The target is chorismate mutase from Paracoccus.

Target sequence: MTDPAPNPAPHPACGPASALPTPDEIARLPDMTALRVAMDGVDRELARLLGVRSRIVDRAAQIKAAAGLPARIDARVEQVAANARRNALAAGYDPDLAETLWRVMMDHFIRQEARVLGETDDC

Starting binder sequence: SSARKEKIFEAFKKYADKKVRKDNSDESEAWIEKVLKMYAKEFREVLDKAPDNADGDEYIKLMMAFF

Folding the sequences together gives this model.
């Protein structure tokens, strides 16, 4: 029996954002076993969010195809990388890491979009 | 239609300038100018491939979808 708020989140896909560890809870993790359990939970939430992002990318590919847009727009890549850095600063982690992660993700998805759109591969 | 494409290209550059500066007001002028140059180059390439007989609404939709 739990004492949840009046609107608990019963659907697993929404994720228990309120169940993510606070800075104090992280500081009090007693051993590596407990730490690894906490990290596994964070990693599952990251995976869920990346899945959402992947579906948005799939939809973007459809819109690009209908509009005759290329898979890669370098100006947009630069803006998205800048947004990732800004978001990292707001979330309290290293913007250089964020830029690296987002550039890797964007390169991956752009290659997928280019294949779907029938664009020529350039080395 | 070349005249129409040139009119749309100029409109794109004005729109991109306003939008990039609004969305990236925390970035340096050098960064903003670099991105605007990239937008201009990349939109020109797409616009040049667009049908010459497209009406103005189709060009505007292309411009807006680019962002």
């Amino acid at each position: 029996m739990t004492d949840p708020a009046p609107n608990p989140a019963p659907h697993p896909a929404c994720g228990p954002a309120s169940a993510l560890p606070t800075p104090d809870e992280i500081a009090r993790l007693p051993d590596m076993t407990a730490l690894r359990v906490a990290m596994d939970g964070v990693d599952r939430e990251l995976a869920r969010l990346l899945g959402v992002r992947s579906r948005i990318v799939d939809r973007a590919a459809q819109i690009k195809a209908a509009a005759g847009l290329p898979a890669r727009i370098d100006a947009r890549v630069e803006q998205v990388a800048a947004n990732a850095r800004r978001n990292a600063l707001a979330a309290g982690y290293d913007p250089d890491l964020a830029e690296t992660l987002w550039r890797v993700m964007m390169d991956h998805f752009i290659r997928q979009e280019a294949r779907v759109l029938g664009e020529t591969d350039d080395c | 239609s070349s005249a129409r494409k040139e009119k749309i290209f100029e409109a794109f550059k004005k729109y991109a300038d306003k939008k990039v500066r609004k969305d990236n007001s925390d970035e340096s002028e050098a960064w903003i100018e670099k991105v605007l140059k990239m937008y201009a180059k990349e939109f020109r390439e797409v616009l040049d491939k667009a049908p010459d007989n497209a009406d103005g609404d189709e060009y505007i939709k292309l411009m807006m979808a680019f962002f």

All structures and binding outcomes described here are computed predictions, not measurements.

## Variant 1: position 50

With lysine in place of Ala50, the binder scores about level with the starting design, our first template. Alanine in this loop makes no steady contact, and the longer lysine only grazes the target's Ala67, apparently too little to matter. The template is unchanged.

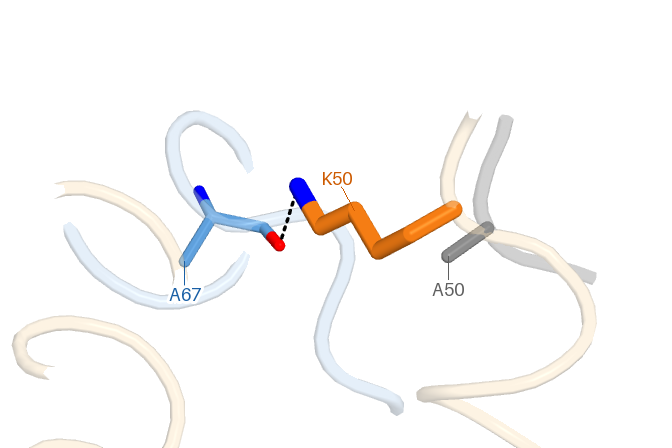
Lysine in place of Ala50 near the target's Ala67, with the old side chain gray, the new one orange and the target blue. Only one of the repeated predictions is pictured each time, with dashes for its possible hydrogen bonds; a bond that most other predictions lack is treated as absent in the text.

## Variant 2: positions 34 and 39

Helix 2 receives arginine in place of both Lys34 and Tyr39, and predicted affinity falls sharply. Lys34 only brushes the target's Glu78, but Tyr39 lies against target residues Ala75, Arg76 and Gln79 and hydrogen-bonds to the last. The variant has no reliable modelled position on the target. Trading an aromatic ring for a positive charge beside the target's Arg76 is a plausible cause, though neither substitution is tested alone.

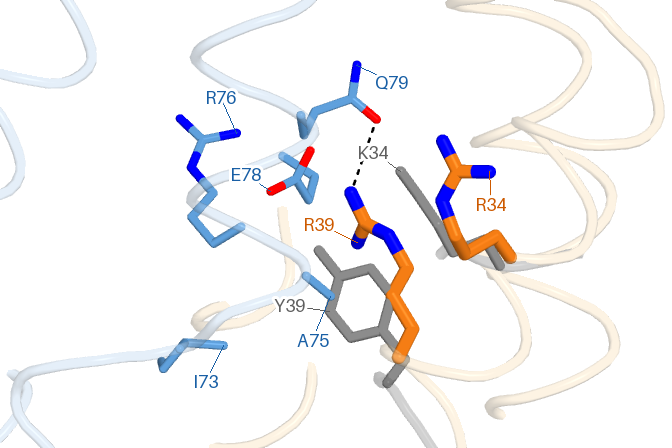
Arginine in place of Tyr39 and Lys34, with target residues Ala75, Arg76, Glu78 and Gln79.

## Variant 3: positions 36, 38, 46 and 59

This variant has glycine in place of Leu36, aspartate in place of Met38, alanine in place of Val46 and phenylalanine in place of Tyr59. It scores below the template.

Met38 normally rests on the target's Asp74, Ala75 and Glu78, and Val46 on its Pro70; the other two make no steady contact. The new contacts are uncertain, but aspartate may be repelled by that acidic patch, and glycine may loosen helix 2.

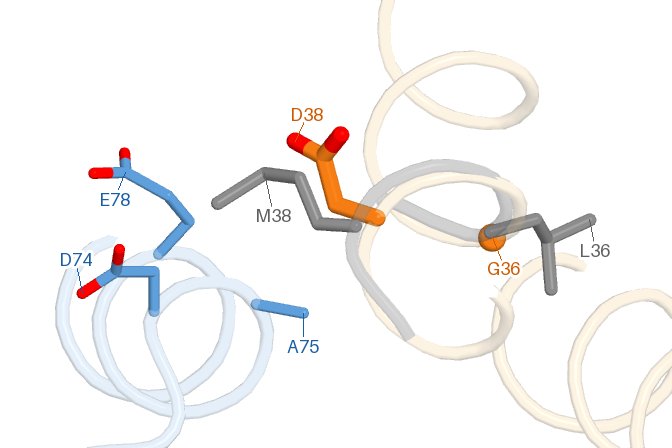
Aspartate in place of Met38 and glycine in place of Leu36, with target residues Asp74, Ala75 and Glu78.

## Variant 4: positions 38, 39, 42 and 66

Given leucine in place of both Met38 and Tyr39, isoleucine in place of Glu42 and valine in place of Phe66, the binder is predicted to bind far more weakly. All four original residues touch the target, with Phe66 covering its Leu69 and Ile73. No trustworthy arrangement emerges for the variant. Its aliphatic side chains cannot reproduce the hydrogen bonds of Tyr39 and Glu42, and valine probably fills the Phe66 site poorly.

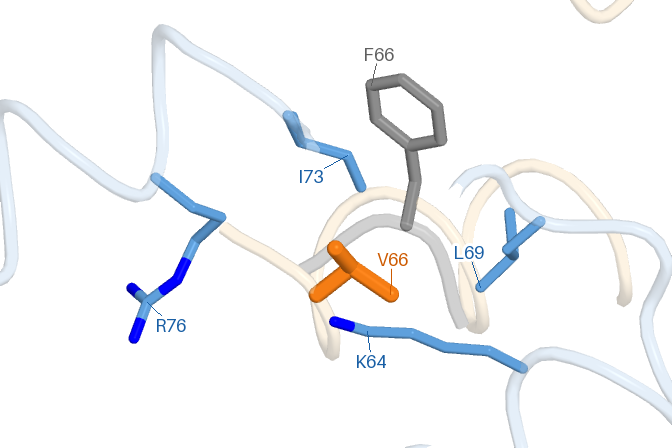
Valine in place of Phe66, with target residues Lys64, Leu69, Ile73 and Arg76.

## Variant 5: positions 42 and 65

With glutamine in place of Glu42 and leucine in place of Ala65, predicted affinity rises. Glu42, in helix 2, hydrogen-bonds to the target backbone at Asp74 and Ala75, but holds a negative charge close to that same aspartate. Neutral glutamine bonds to the target backbone at Arg72 and Asp74.

In helix 3, Leu65 settles against the target's Leu69, which alanine hardly reaches, and elsewhere the binder's Lys34 gains a salt bridge to the target's Glu78. Reduced repulsion and added packing could both contribute. This variant becomes the template.

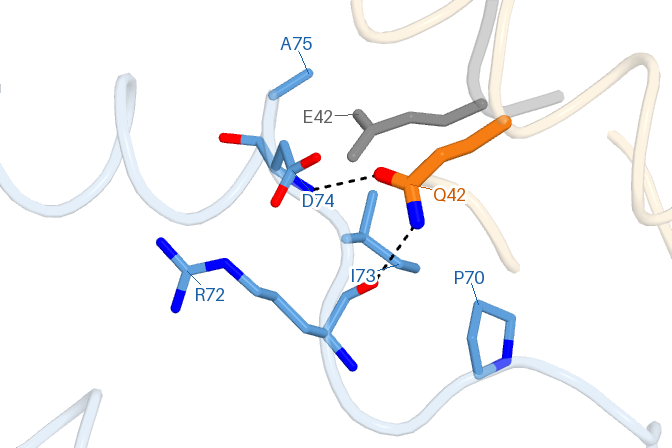
Glutamine in place of Glu42, with target residues Arg72, Asp74 and Ala75.

## Variant 6: positions 42, 45, 48 and 54

Here the binder carries asparagine in place of both Gln42 and Asp48, alanine in place of Glu45 and leucine in place of Ala54. It is far inferior by the score. Of the replaced residues, only Gln42 steadily touches the target. Asparagine is one carbon shorter and may not reach the target backbone, but the modelled complex is too uncertain to confirm this.

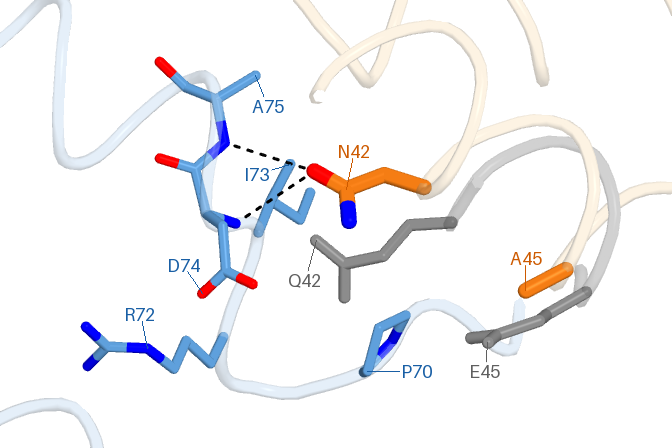
Asparagine in place of Gln42 and alanine in place of Glu45, with target residues Arg72, Ile73 and Asp74.

## Variant 7: position 23

A single substitution, glycine in place of Asp23, leaves predicted affinity much lower. This helix 1 aspartate only skims the target's Arg86, and the variant cannot be placed reliably, so contacts explain little. Flexible glycine may unsettle the helix and the following loop, which meets the target's Gln79 and Arg86.

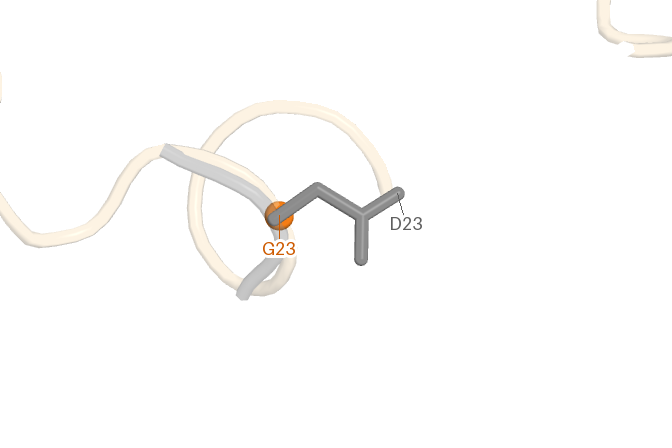
Glycine in place of the binder's Asp23.

## Variant 8: positions 27 and 39

Glutamine in place of Glu27 and isoleucine in place of Tyr39 give a variant that scores below the template. Loop position 27 gives up a salt bridge to the target's Arg86. Ile39 still touches the target's Ala75, but lacks tyrosine's contacts with target residues Arg76 and Gln79, including the hydrogen bond.

The binder's Asn24, Val46 and Phe66 also lose contacts. New backbone hydrogen bonds between its last two residues and the target's Gln79 and Arg76 apparently do not compensate.

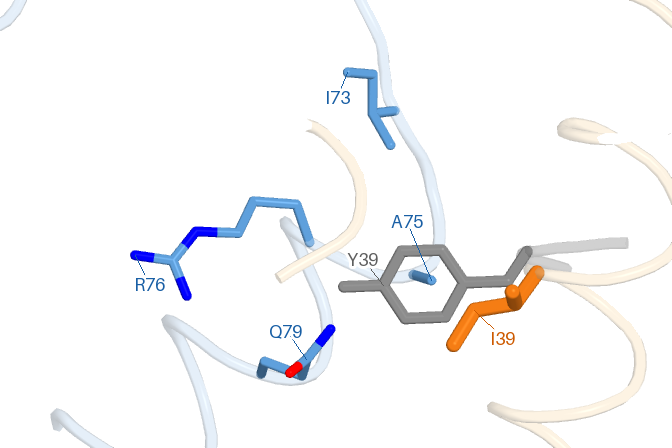
Isoleucine in place of Tyr39, with target residues Ala75, Arg76 and Gln79.

## Variant 9: position 42

With phenylalanine in place of Gln42, the binder is predicted to bind more weakly. The ring lies against the target's Leu69, Pro70 and Ile73, but glutamine's hydrogen bonds disappear and the binder's Val46 loses its hold on that proline. Hydrophobic contact here seems a poor exchange for bonds to the target backbone.

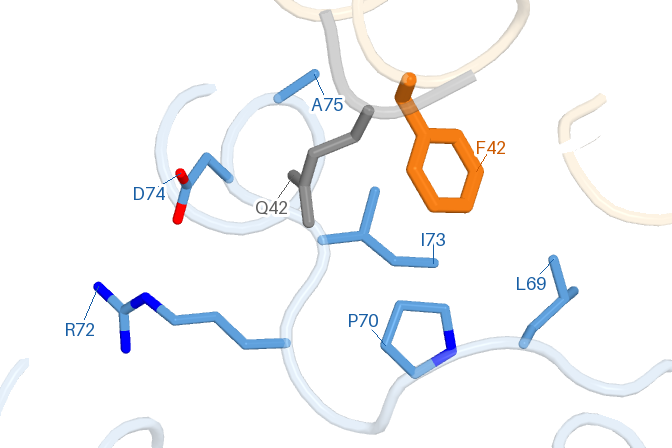
Phenylalanine in place of Gln42, with target residues Leu69, Pro70 and Ile73.

## Variant 10: positions 11, 18, 50 and 62

This variant combines leucine in place of Ala11, glutamate in place of Lys18, lysine in place of Ala50 and isoleucine in place of Leu62. It scores above the template and replaces it.

Lys50 now hydrogen-bonds to the target backbone at Ala67, and Ile62 in helix 3 sits more firmly on the target's Leu69. The binder's Val35 and Gln42 gain packing against the target's Gln79 and Asp74, respectively. Positions 11 and 18, in helix 1, have no steady contact before or after. Since Lys50 alone makes little difference in variant 1, the gain probably depends on other substitutions, new or inherited.

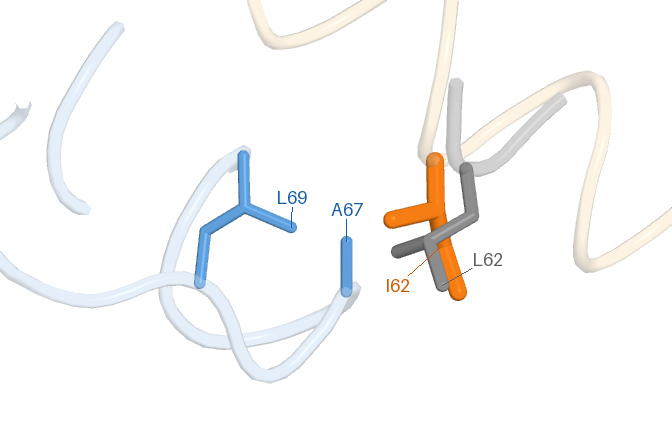
Isoleucine in place of Leu62, with target residues Ala67 and Leu69.

## Variant 11: position 54

With only leucine in place of Ala54, predicted affinity is higher, and the substitution is carried forward. The contacts do not explain why: neither loop residue steadily touches the target, and the binder's Tyr39 even loses its packing against the target's Arg76. Leu54 also appears in variant 6, a reminder that a group of substitutions can hide a useful one.

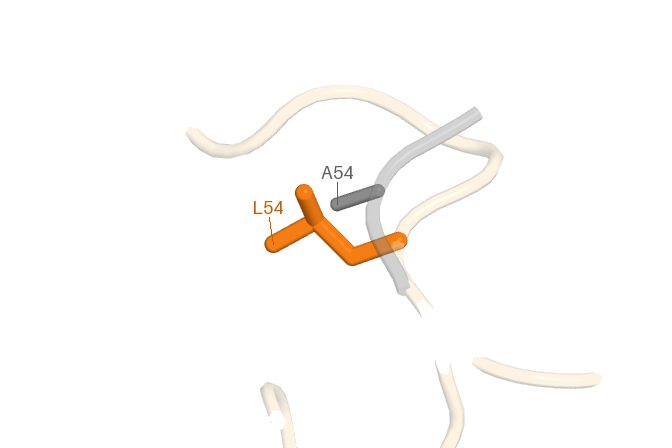
Leucine in place of the binder's Ala54.

## Variant 12: positions 27, 42, 65 and 66

Phenylalanine in place of both Glu27 and Leu65 joins histidine in place of Gln42 and tyrosine in place of Phe66. Predicted affinity falls steeply. At stake are a salt bridge to the target's Arg86, the bonds to its backbone, and packing against its Ile63, Leu69 and Ile73. The new rings may fit these sites badly, but without a dependable structure no one substitution can be blamed.

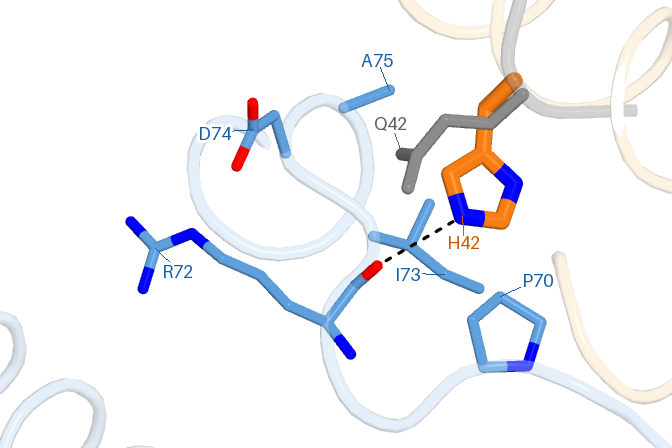
Histidine in place of Gln42, with target residues Arg72, Ile73 and Asp74.

## Variant 13: positions 42 and 62

With leucine in place of Gln42 and valine in place of Ile62, the binder scores far below the template. Leu42 touches the target's Pro70 and Ile73, but its side chain cannot hydrogen-bond. The smaller Val62 loses what is by now a light contact with the target's Leu69. Although the binder's Leu65 gains a contact, its Val35, Val46 and Lys50 all lose theirs, suggesting a wider disturbance.

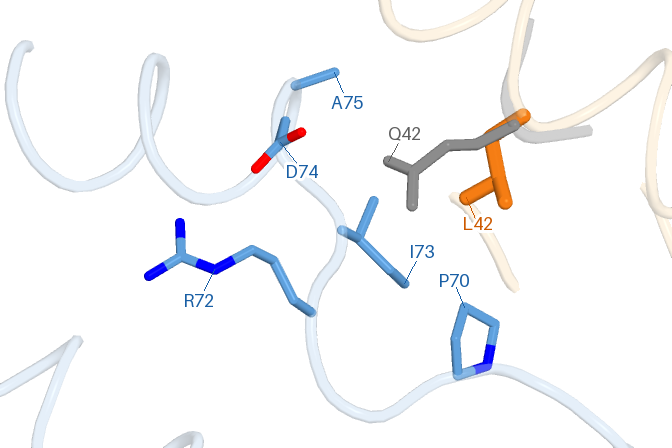
Leucine in place of Gln42, with target residues Pro70, Ile73 and Asp74.

## Variant 14: positions 42 and 62 again

Arginine in place of Gln42, also paired with valine in place of Ile62, is far inferior to the template by the score. Arg42 lies along the target's Pro70 and Ile73 and keeps the bond to the target backbone at Arg72, but not at Asp74. Val62 makes only glancing contact. Losing the target's Asp74 is a theme shared with variants 9 and 13, though valine may add to the cost.

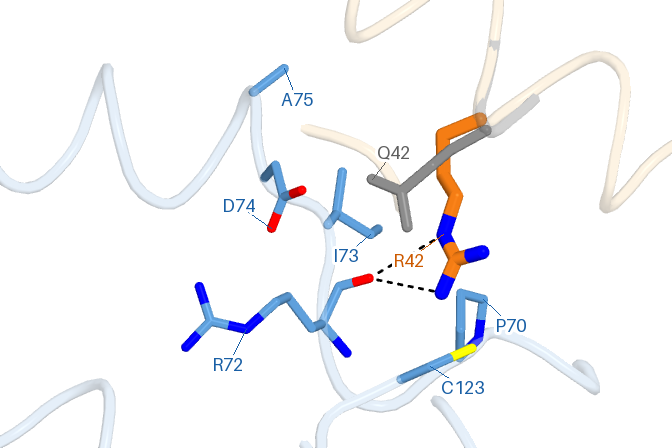
Arginine in place of Gln42, with target residues Pro70, Arg72, Ile73 and Asp74.

## Variant 15: positions 27 and 67

Carrying glutamine in place of Glu27 and leucine in place of Phe67, the binder is predicted to bind more tightly and becomes the template. Gln27 trades the salt bridge for faint contact with the target's Ala82 and Arg86, while the binder's terminal residue brushes the target's Arg76 either way.

Any benefit may be indirect: the binder's Val46 picks up the target's Leu69 as Leu65 releases it, and the binder's Phe66 reaches the target's Pro70. Gln27 is tolerated here, which points to the loss of Tyr39 as the likelier problem in variant 8.

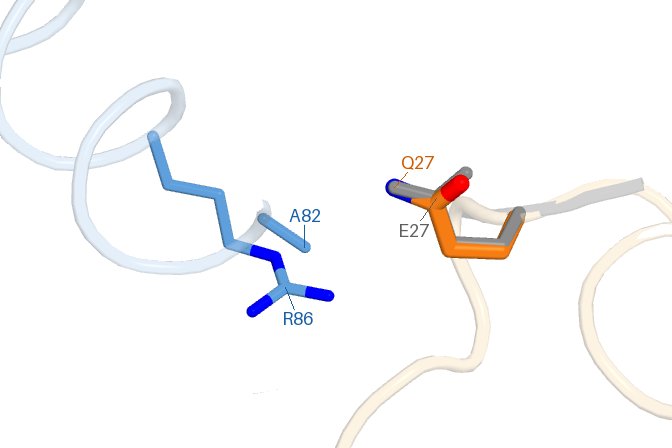
Glutamine in place of Glu27, with target residues Ala82 and Arg86.

## Variant 16: positions 34, 42, 50 and 67

The substitutions are leucine in place of Lys34, asparagine in place of Gln42, glutamate in place of Lys50 and methionine in place of Leu67. Predicted affinity is much lower, so the template stands. The first three remove side chains that bond to the target's Glu78 and to its backbone at Arg72, Asp74 and Ala67. Losing these polar links could explain the drop, although the new binding geometry is unresolved.

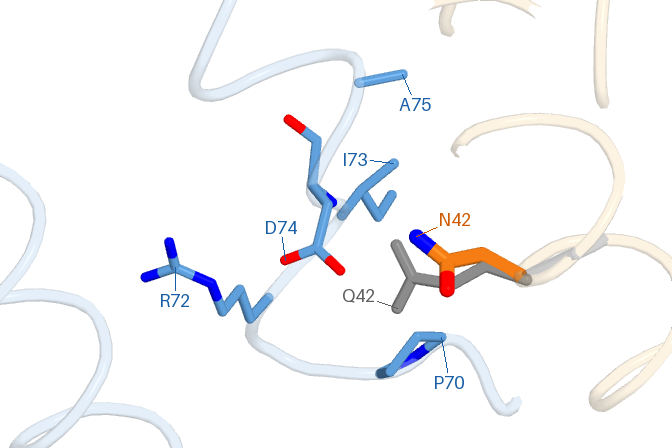
Asparagine in place of Gln42, with target residues Arg72, Ile73 and Asp74.

## What this target wants

Variant 15 is the best design overall. It scores far above the starting binder, and its interface is predicted with confidence.

Final sequence: SSARKEKIFELFKKYADEKVRKDNSDQSEAWIEKVLKMYAKQFREVLDKKPDNLDGDEYIKIMMLFL

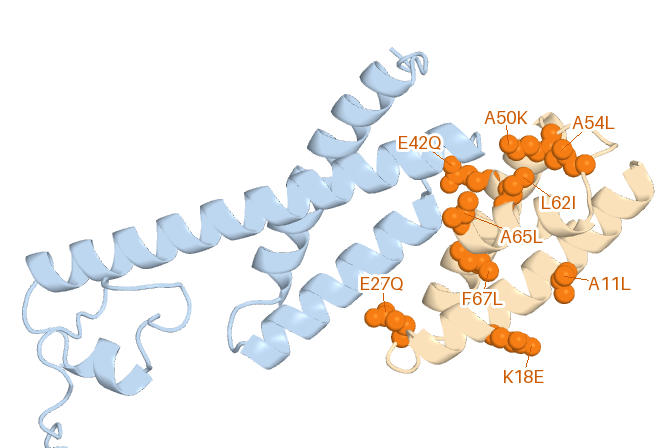
The final complex, with the target pale blue, the binder pale orange and side chains that differ from the start as orange spheres.

The predictions favor an interface built around the binder's helix 2. Position 42 does best with glutamine, neutral and long enough to bond to the target backbone at both Arg72 and Asp74. The binder's Trp31, Val35, Met38 and Tyr39 supply aromatic and hydrophobic packing along the target helix from Asp74 to Ala82. Tyr39 adds a hydrogen bond to the target's Gln79, and positively charged Lys34 pairs with its Glu78.

On one flank, the binder's hydrophobic Val46, Leu65 and Phe66 cover the target's Ile63, Leu69, Pro70 and Ile73, while Lys50 reaches the target backbone at Ala67. On the other, the binder's polar Asn24 and acidic Asp26 engage the target's Gln79 and Arg86.

The clearest things to avoid, each tested alone, are phenylalanine at binder position 42 and glycine at 23. Combined substitutions also argue, less directly, against other replacements for Gln42, removing Tyr39, an acid at 38 and valine at 62 or 66.